An asparagine in a loop of ribosome-recycling factor from Finegoldia magna was the hub of the site studied here. The binder was an antibody Fv. The structures, and every gain, loss or tie described below, were computational estimates and not measurements.

Target sequence: MSKQILKDMETKADKTLHALKEELKTVRAGRANPSILDNIMVEYYGTSTPLKQVATISAPEARLLTIQPWDKSIMKEIEKQIQASNLGITPSNDGTIIRLPFPQLTEDRRKELTKVVKEYGEKSKVTIRSIRRDFVDDAKKMEKNAEISEDELHVLLDDIQSLTDKLTKEIDNIVTDKETELMEI

Starting design: VH: EVQLVQSGPEVKKPGASIKVSCRASGYTFTNDRITWVRQAPGQGLEWMGWINPNNGITNSAQKFQGRVTMTTDTSTSTAYMEVRSLRSDDTAVYYCARTSLADIGDGGMEYWGQGTLVTVSS VL: DIVMTQSPLSLPVTLGQPASISCRSSRGLLFFFGFDSLNWFQQRPGQSPRRLIHNALFRDSGVPDRFSGSGSRTDFTLKISRVEAEDVGVYYCMQNREPPFTFGQGTKVEIK

A model of the two together, with the target as the first chain:
Amino acid sequence: MSKQILKDMETKADKTLHALKEELKTVRAGRANPSILDNIMVEYYGTSTPLKQVATISAPEARLLTIQPWDKSIMKEIEKQIQASNLGITPSNDGTIIRLPFPQLTEDRRKELTKVVKEYGEKSKVTIRSIRRDFVDDAKKMEKNAEISEDELHVLLDDIQSLTDKLTKEIDNIVTDKETELMEI
Amino acid sequence: EVQLVQSGPEVKKPGASIKVSCRASGYTFTNDRITWVRQAPGQGLEWMGWINPNNGITNSAQKFQGRVTMTTDTSTSTAYMEVRSLRSDDTAVYYCARTSLADIGDGGMEYWGQGTLVTVSS
Amino acid sequence: DIVMTQSPLSLPVTLGQPASISCRSSRGLLFFFGFDSLNWFQQRPGQSPRRLIHNALFRDSGVPDRFSGSGSRTDFTLKISRVEAEDVGVYYCMQNREPPFTFGQGTKVEIK
Repeated sequence: MSKQILKDMETKADKTLHALKEELKTVRAGRANPSILDNIMVEYYGTSTPLKQVATISAPEARLLTIQPWDKSIMKEIEKQIQASNLGITPSNDGTIIRLPFPQLTEDRRKELTKVVKEYGEKSKVTIRSIRRDFVDDAKKMEKNAEISEDELHVLLDDIQSLTDKLTKEIDNIVTDKETELMEI
Repeated sequence: EVQLVQSGPEVKKPGASIKVSCRASGYTFTNDRITWVRQAPGQGLEWMGWINPNNGITNSAQKFQGRVTMTTDTSTSTAYMEVRSLRSDDTAVYYCARTSLADIGDGGMEYWGQGTLVTVSS
Repeated sequence: DIVMTQSPLSLPVTLGQPASISCRSSRGLLFFFGFDSLNWFQQRPGQSPRRLIHNALFRDSGVPDRFSGSGSRTDFTLKISRVEAEDVGVYYCMQNREPPFTFGQGTKVEIK
């Protein structure tokens, strides 16, 4: 019975950790991703056409996208539309391939991203503390209803706290690992 | 310090054109976009579009395409926005704003001009 | 186009009390590097708009620390921890995720 409470608590906490890890995947320090160009439209034979339907987009390096149009006649149109977009990246064109160099984030912008990561971690800890409170209340109700003894309640409360400490430490590790990733040059 | 100084207020008749100027100082004019936003009396803000002074490339909201022309003069660090075929519902304060290109992911419009009131009345 | 919806549209407040403004977008605003592409602007009576918050969370330089932004994806909040007389005006959220950039309807903050 007390093992089931701890198992139930762990199950709810694992959902919180999973959600944290999923949110942290969206935080990136300048890694090139072809999907950033998904909204770029180019005029092709008088029709507004998605860039990815008329060019091959690749990320050969962490801070570089390359665009190879299937029809070289649209090279200048592609450059124009990238510069008209909200990306703020100046393309270079060698006559065959368009290159989008991603600059390094400034130190100030990287510090802003670490604050985003810390905020996600703190929200996760608040959720863990709420889960702990619920299970402490459940354990106390079980003792009040004579389902467990006072001695068994003390053991269960200690186990609930130990699980909470473990989960909090795991969140700190996830956040620290992500912060280290963001500050790498 | 970054400053955007706009031309003074104007009164126009329906069917006329208006050209609003926006003189920039305190930064390298060709590094950043100039964005135009308007506000009808008692109403909210409406994004019109931007121009990149370095290459003349624009992006404008569909409702303004065909009637609005945005240009720049880099020798005077001045952006211009012209609205043709004015209607009474074009009465608004027209703002220019600087949109930074230096920090990828920062949406800009941190510096605004003082606004230009354009009144269209018969 | 991304639709931005503010709530409330009118917000009478007592001096020294907190104020909170909600902004909701019709699509997620997550963009480059993991920043949300949402900004908050203040327009005092008779003045140009001033940006207060960029990327949902970050105060611009010179903005008092009683202003804070929170939220992510589609749901965002601007808070004023203690309203002062100079905070009277209209507050706008704006998305810069994709053109055309769009504003919320505005929230008029008044002292009651």

Binder residues carry the prefix H: (heavy chain) or L: (light chain), and target residues have none. Numbering runs sequentially along each chain, without an antibody numbering scheme.

The asparagine, N86, was initially surrounded by light-chain residues, while the heavy chain met the neighboring Q83, A84 and S85. CDR-L1 lay along T26 to G30, and CDR-L2 faced the helix bearing R109, E112, K115 and V116. Each round was compared with the incumbent, the best design up to that point.

## Round 1: L:F33V/L:N96Q

In terms of predicted binding, L:F33V/L:N96Q made the binder far inferior to the incumbent, the starting design. L:F33 in CDR-L1 had formed a backbone-to-backbone hydrogen bond with R28 and lain against R28, A29, G30, L105 and L113. L:N96 in CDR-L3 had bonded to N86 through its backbone.

The variant could not be placed reliably on the target. Valine probably covered less surface than the ring had, but the longer glutamine may also have disturbed CDR-L3.

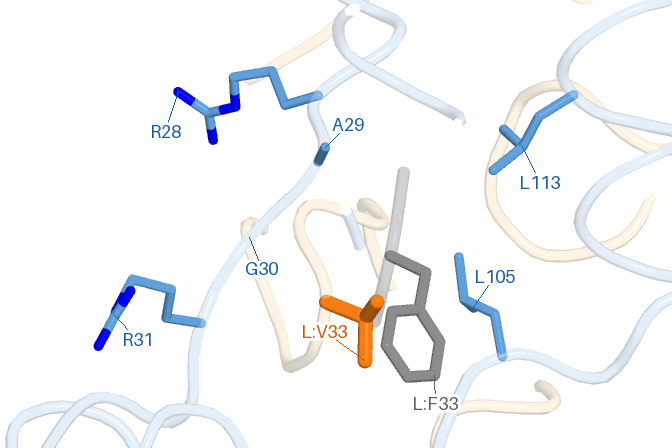
L:F33V near R28, G30, L105 and L113, with the old side chain gray, the new one orange and target residues blue. These views use one predicted model apiece and draw its polar contacts as dashes; the text counts only contacts that most of the models share.

## Round 2: L:R97T

There was reason to expect much weaker binding from L:R97T. The backbone of L:R97 in CDR-L3 had hydrogen-bonded to N86, and with threonine no dependable pose emerged. Threonine has the same backbone groups, so that bond alone did not explain the loss. The arginine may have helped to shape the loop.

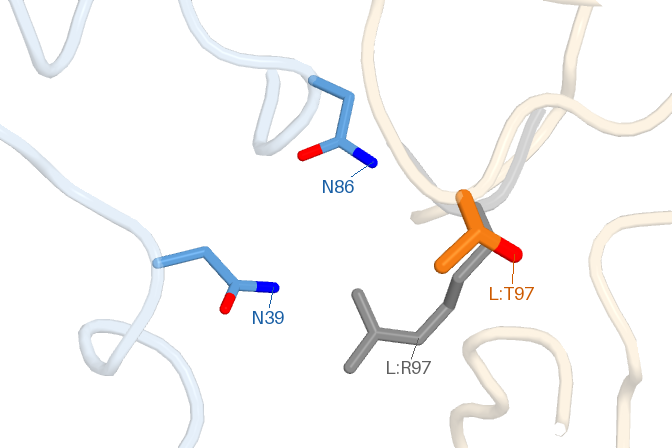
L:R97T near N39 and N86, with the variant laid onto the earlier design's pose.

## Round 3: H:I104V/L:F58I

With H:I104V/L:F58I built in, the binder was predicted to be a looser partner for the target. H:I104 in CDR-H3 had rested on I89 and P103, and L:F58 in CDR-L2 had covered E112, K115 and V116. Both replacements shrank a hydrophobic side chain, which plausibly cost packing. The variant's pose was uncertain, and neither could be singled out.

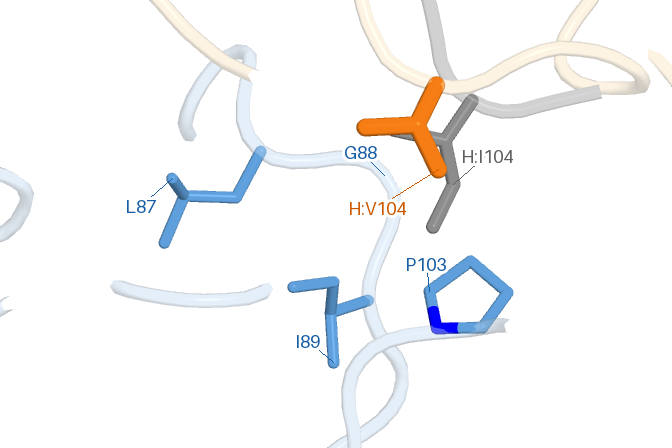
H:I104V beside L87, G88, I89 and P103.

## Round 4: H:D106Q/L:G34Q

H:D106Q/L:G34Q left the binder far behind the incumbent in modelled binding, with no trustworthy pose. H:D106 in CDR-H3 had only grazed R109, and L:G34 in CDR-L1 had made slight contact with T26 and V27.

Such faint contacts explained little. One replacement removed a negative charge near an arginine, and the other added a side chain where the loop may have needed glycine's small size or flexibility. Either could have mattered.

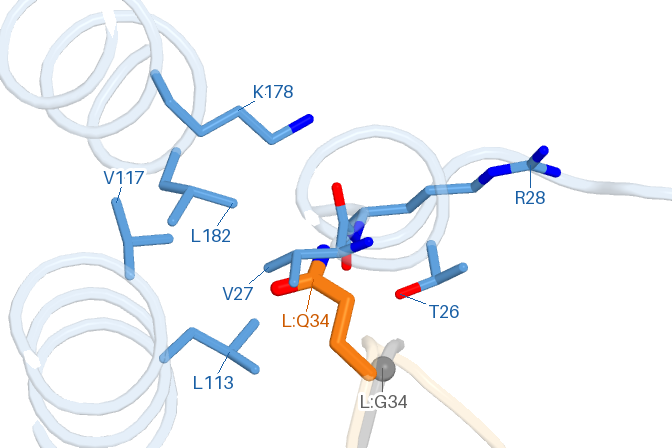
L:G34Q near T26, V27, R28 and L113, with the variant laid onto the earlier design's pose.

## Round 5: H:R33K/L:E98K

Binding was expected to be much weaker with H:R33K/L:E98K. H:R33 in CDR-H1 had hydrogen-bonded to the backbone of Q83 and S85, and L:E98 in CDR-L3 to N39. The variant settled into no convincing position.

Lysine keeps arginine's charge but lacks the broad guanidinium group that can bridge backbone carbonyls. The accompanying replacement reversed a charge, so the cause remained ambiguous.

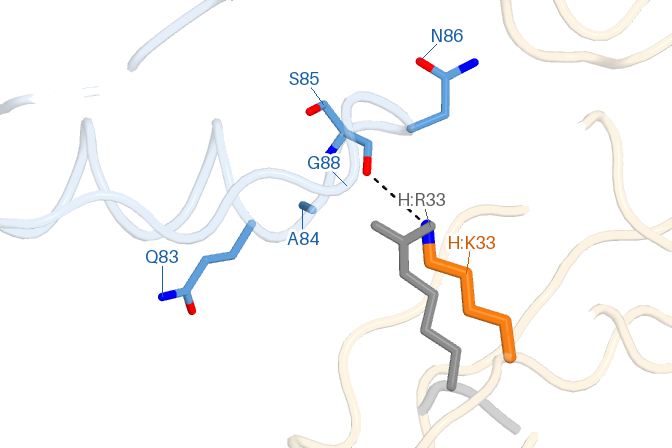
H:R33K beside Q83, A84, S85 and N86.

## Round 6: L:L30V/L:P99Y

Engineering in L:L30V/L:P99Y gave the target a looser predicted partner. In CDR-L1, L:V30 sat against T26 as the leucine had. In CDR-L3, L:P99 had rested on N86, whereas L:Y99 leaned on S85 and hydrogen-bonded to the backbone of A84.

Across the interface, L:H54 lost its hydrogen bond to E112, and L:F58 came away from K115 and V116. This suggested that the Fv had shifted, gaining a local bond at the expense of its hold on the helix.

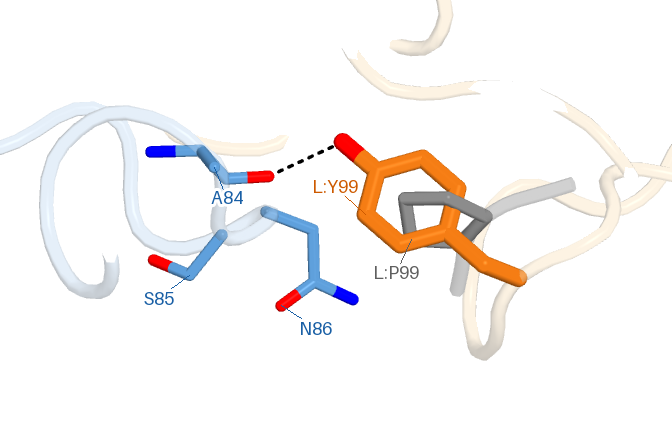
L:P99Y beside A84, S85 and N86.

## Round 7: H:G107L/L:F32Y

For binding the target, H:G107L/L:F32Y was predicted to be superior to the incumbent, and both replacements were carried forward. H:G107 in CDR-H3 had made no lasting contact, and the leucine just brushed R109. L:Y32 in CDR-L1 kept the phenylalanine's packing against I36 and F102. Elsewhere, L:S72 gained a hydrogen bond to K123, and L:P99 left N86.

Leucine may have steadied CDR-H3, and tyrosine offered a hydroxyl without giving up the ring. The contacts did not reveal which mattered more.

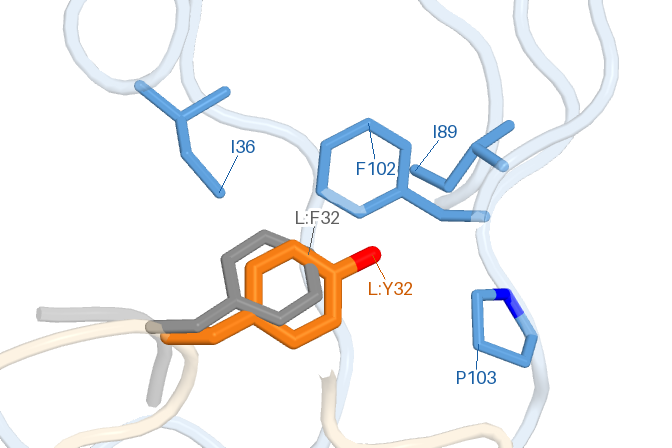
L:F32Y among I36, I89, F102 and P103.

## Round 8: H:R33Y

The modelling gave reason to expect far weaker binding from H:R33Y. Tyrosine kept the hydrogen bond to the backbone of Q83 but not the one to S85. The light chain also let go of the helix in places: L:F33 lost L113, L:N55 lost its bond to R109, and L:L57 lost V116.

A rigid, uncharged ring was presumably a poor substitute for a flexible cation facing backbone carbonyls. This time the loss belonged to position H:33 alone.

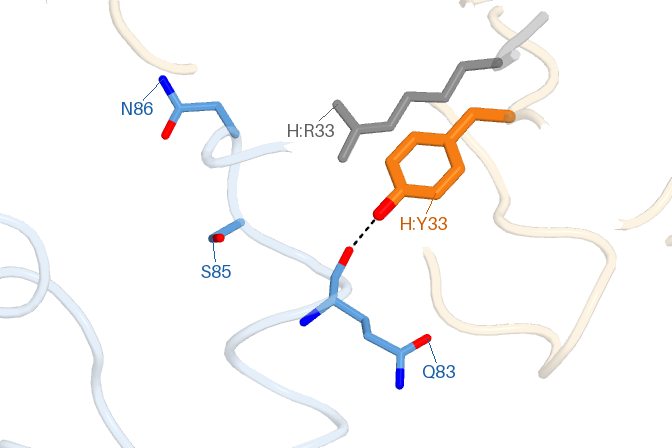
H:R33Y beside Q83, S85 and N86.

## Round 9: H:A102Q

Once H:A102Q was introduced, the binder was a tighter partner by prediction, and it became the incumbent. The alanine in CDR-H3 had no consistent contact, and the glutamine only skimmed T106. Around it, H:D103 gained packing with T106, H:D106 settled against R109, and L:Y32 gained a backbone hydrogen bond to R28.

The benefit therefore seemed indirect, perhaps a reseating of CDR-H3 near R109. The H:R33 bond to S85, the L:N55 bond to R109 and the L:F33 contact with L113 all disappeared, so losing these was unlikely to be the whole explanation for round 8.

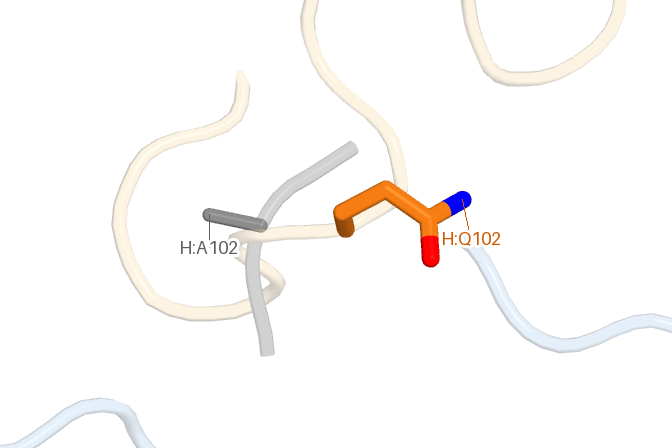
H:A102Q, with the old binder laid onto the new pose and no target residue close enough to be drawn.

## Round 10: H:I57Q/L:G34Q

H:I57Q/L:G34Q made the binder greatly inferior to the incumbent in computed binding. H:I57 in CDR-H2 had lain against Q83, and L:G34 by now shared a backbone-to-backbone hydrogen bond with T26. No reliable pose was found for the variant.

As in round 4, a large loss accompanied L:G34Q, suggesting that this spot had little room for a side chain. It was never tried alone, however, and the loss of isoleucine's hydrophobic surface may have contributed.

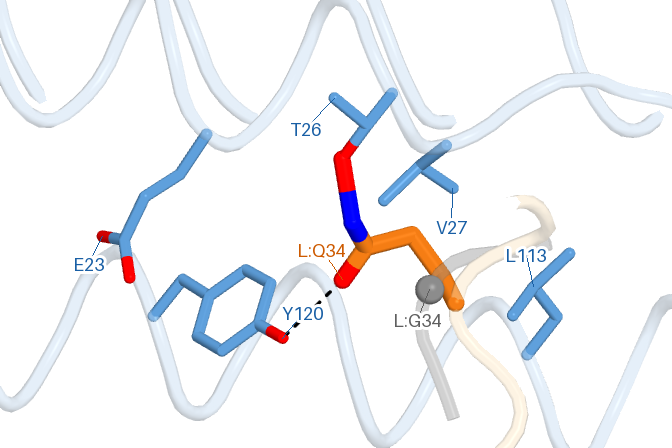
L:G34Q near E23, T26, V27, L113 and Y120.

## Round 11: H:I104V/H:D106N

Binding was expected to be neither stronger nor weaker with H:I104V/H:D106N, and the incumbent stayed. H:V104 kept P103 but no longer reached I89. H:N106 still lay against R109, without the aspartate's salt bridge. H:D103 also lost T106, and L:H54 lost its packing with E112.

Neither the I89 contact nor that salt bridge appeared essential. In hindsight, this cast more suspicion on L:F58I in round 3 and L:G34Q in round 4, although the background had since changed.

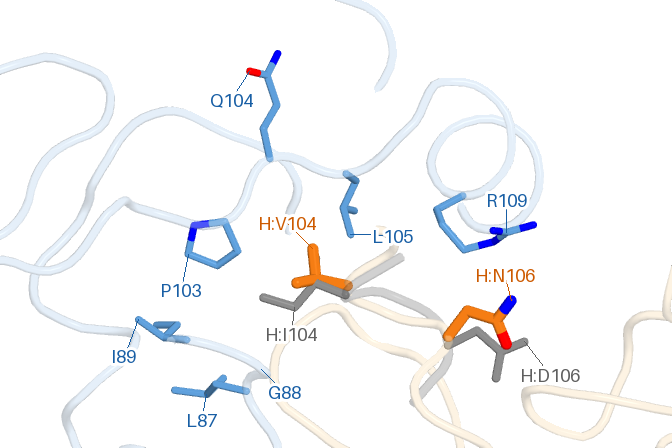
H:I104V/H:D106N near I89, P103, L105 and R109.

## Round 12: H:L107R/L:F58L

Carrying H:L107R/L:F58L, the binder was modelled as a looser partner for the target. H:L107 had lightly touched N86, L87 and G88, and the arginine hydrogen-bonded to the backbone of L87. L:L58 kept E112 and K115 but lost the phenylalanine's contact with V116.

H:R33 regained its bond to the S85 backbone, H:I57 reached A84, and L:Y32 bonded to the L87 backbone. However, H:D103 left T106, and both it and H:D106 lost their packing against R109. Gains around the N86 loop apparently failed to make up for losses along the helix.

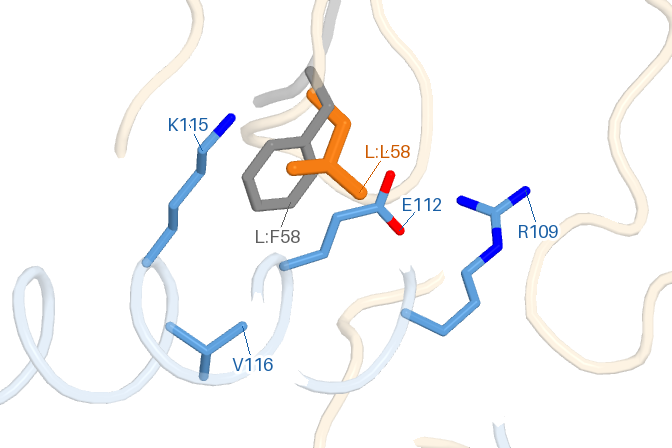
L:F58L facing R109, E112, K115 and V116.

## Round 13: L:F33Y

In predicted binding, L:F33Y put the binder on par with the incumbent, and it was not adopted in this round. Like phenylalanine, tyrosine formed the backbone bond with R28 and lay against G30 and L105. The ring seemed to do the same job, while the hydroxyl found no evident partner.

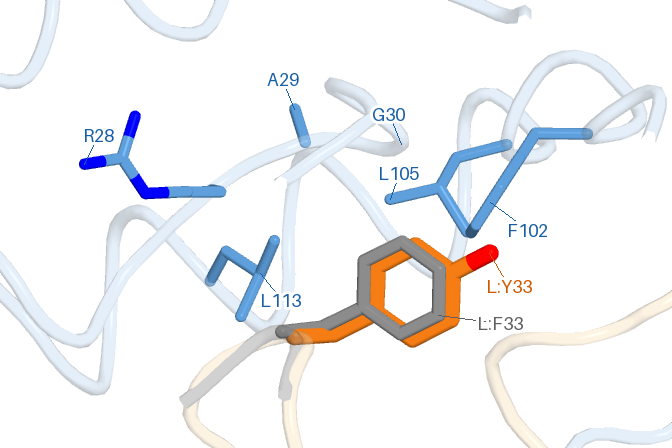
L:F33Y near R28, G30, F102, L105 and L113.

## Round 14: L:F33Y/L:L57Q

There was reason to expect stronger binding from L:F33Y/L:L57Q, and the pair passed into the incumbent. L:Y33 kept the R28 bond and the G30 contact, though not L105. In CDR-L2, L:L57 had been only just in touch with V116, whereas L:Q57 hydrogen-bonded to E119.

Because L:F33Y alone had been neutral, the gain most likely came from L:L57Q. An underused hydrophobic side chain had given way to an amide able to donate a hydrogen bond to a nearby carboxylate.

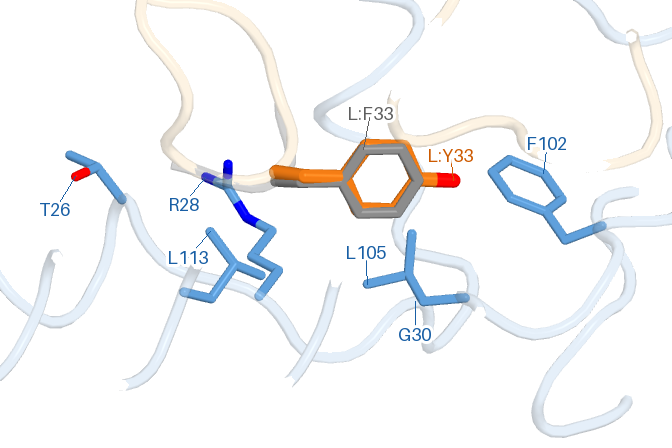
L:F33Y near T26, R28, G30, L105 and L113.

## Round 15: H:L101V/L:R97V

With H:L101V/L:R97V installed, the target was predicted to find the binder a looser partner. H:V101 in CDR-H3 packed against G88, which the leucine had merely grazed. L:R97 had lightly touched N39 and N86, and the valine retained only the faint N86 contact. H:R33 traded its bond to N86 for bonds to the Q83 and S85 backbone, H:D103 lost T106, and L:F31 lost L87.

Together with round 2, this hinted that L:R97 mattered more than its contacts implied, though H:L101V could have shared in the loss.

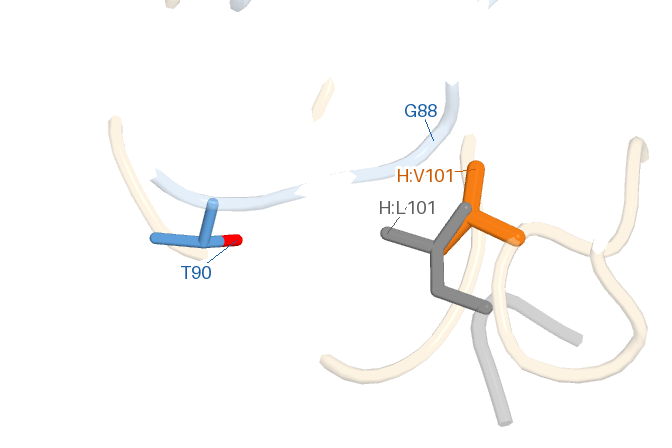
H:L101V beside G88 and T90.

## What the predictions favored

The best design overall came from round 14 and differed from the start by H:A102Q/H:G107L/L:F32Y/L:F33Y/L:L57Q. Its predicted binding was far better than the start's, and its interface was modelled with confidence.

Final design: VH: EVQLVQSGPEVKKPGASIKVSCRASGYTFTNDRITWVRQAPGQGLEWMGWINPNNGITNSAQKFQGRVTMTTDTSTSTAYMEVRSLRSDDTAVYYCARTSLQDIGDLGMEYWGQGTLVTVSS VL: DIVMTQSPLSLPVTLGQPASISCRSSRGLLFYYGFDSLNWFQQRPGQSPRRLIHNAQFRDSGVPDRFSGSGSRTDFTLKISRVEAEDVGVYYCMQNREPPFTFGQGTKVEIK

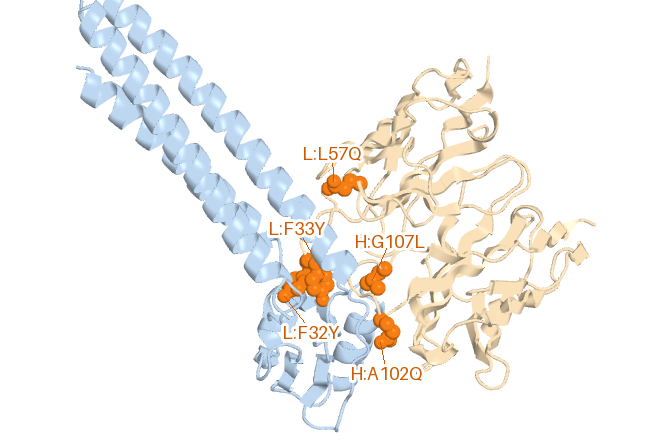
The whole final complex, with the target pale blue, the binder pale orange and the side chains that differ from the start as orange spheres.

The predictions favored a binder that enclosed N86 while holding both the R28 region and the helix from R109 to E119. At N86, that meant arginine at H:33, the backbone of L:N96, and packing from H:W50, H:L107, L:P99 and L:F101. Near R28, it meant aromatic rings at L:32 and L:33 and glycine at L:34, all making backbone hydrogen bonds.

Along the helix, L:F35 and L:F58 supplied aromatic cover, L:H54 bonded to E112, and glutamine at L:57 reached E119. H:D103 and H:D106 paired with R109, apparently helped by glutamine at H:102, although H:106 tolerated asparagine.

The clearest replacements to avoid were H:R33Y and L:R97T. Glutamine at L:34 and aliphatic residues at L:58 also looked unfavorable, but were seen only in pairs. New hydrogen bonds around the N86 loop brought no predicted benefit when they came with lost contacts on the helix.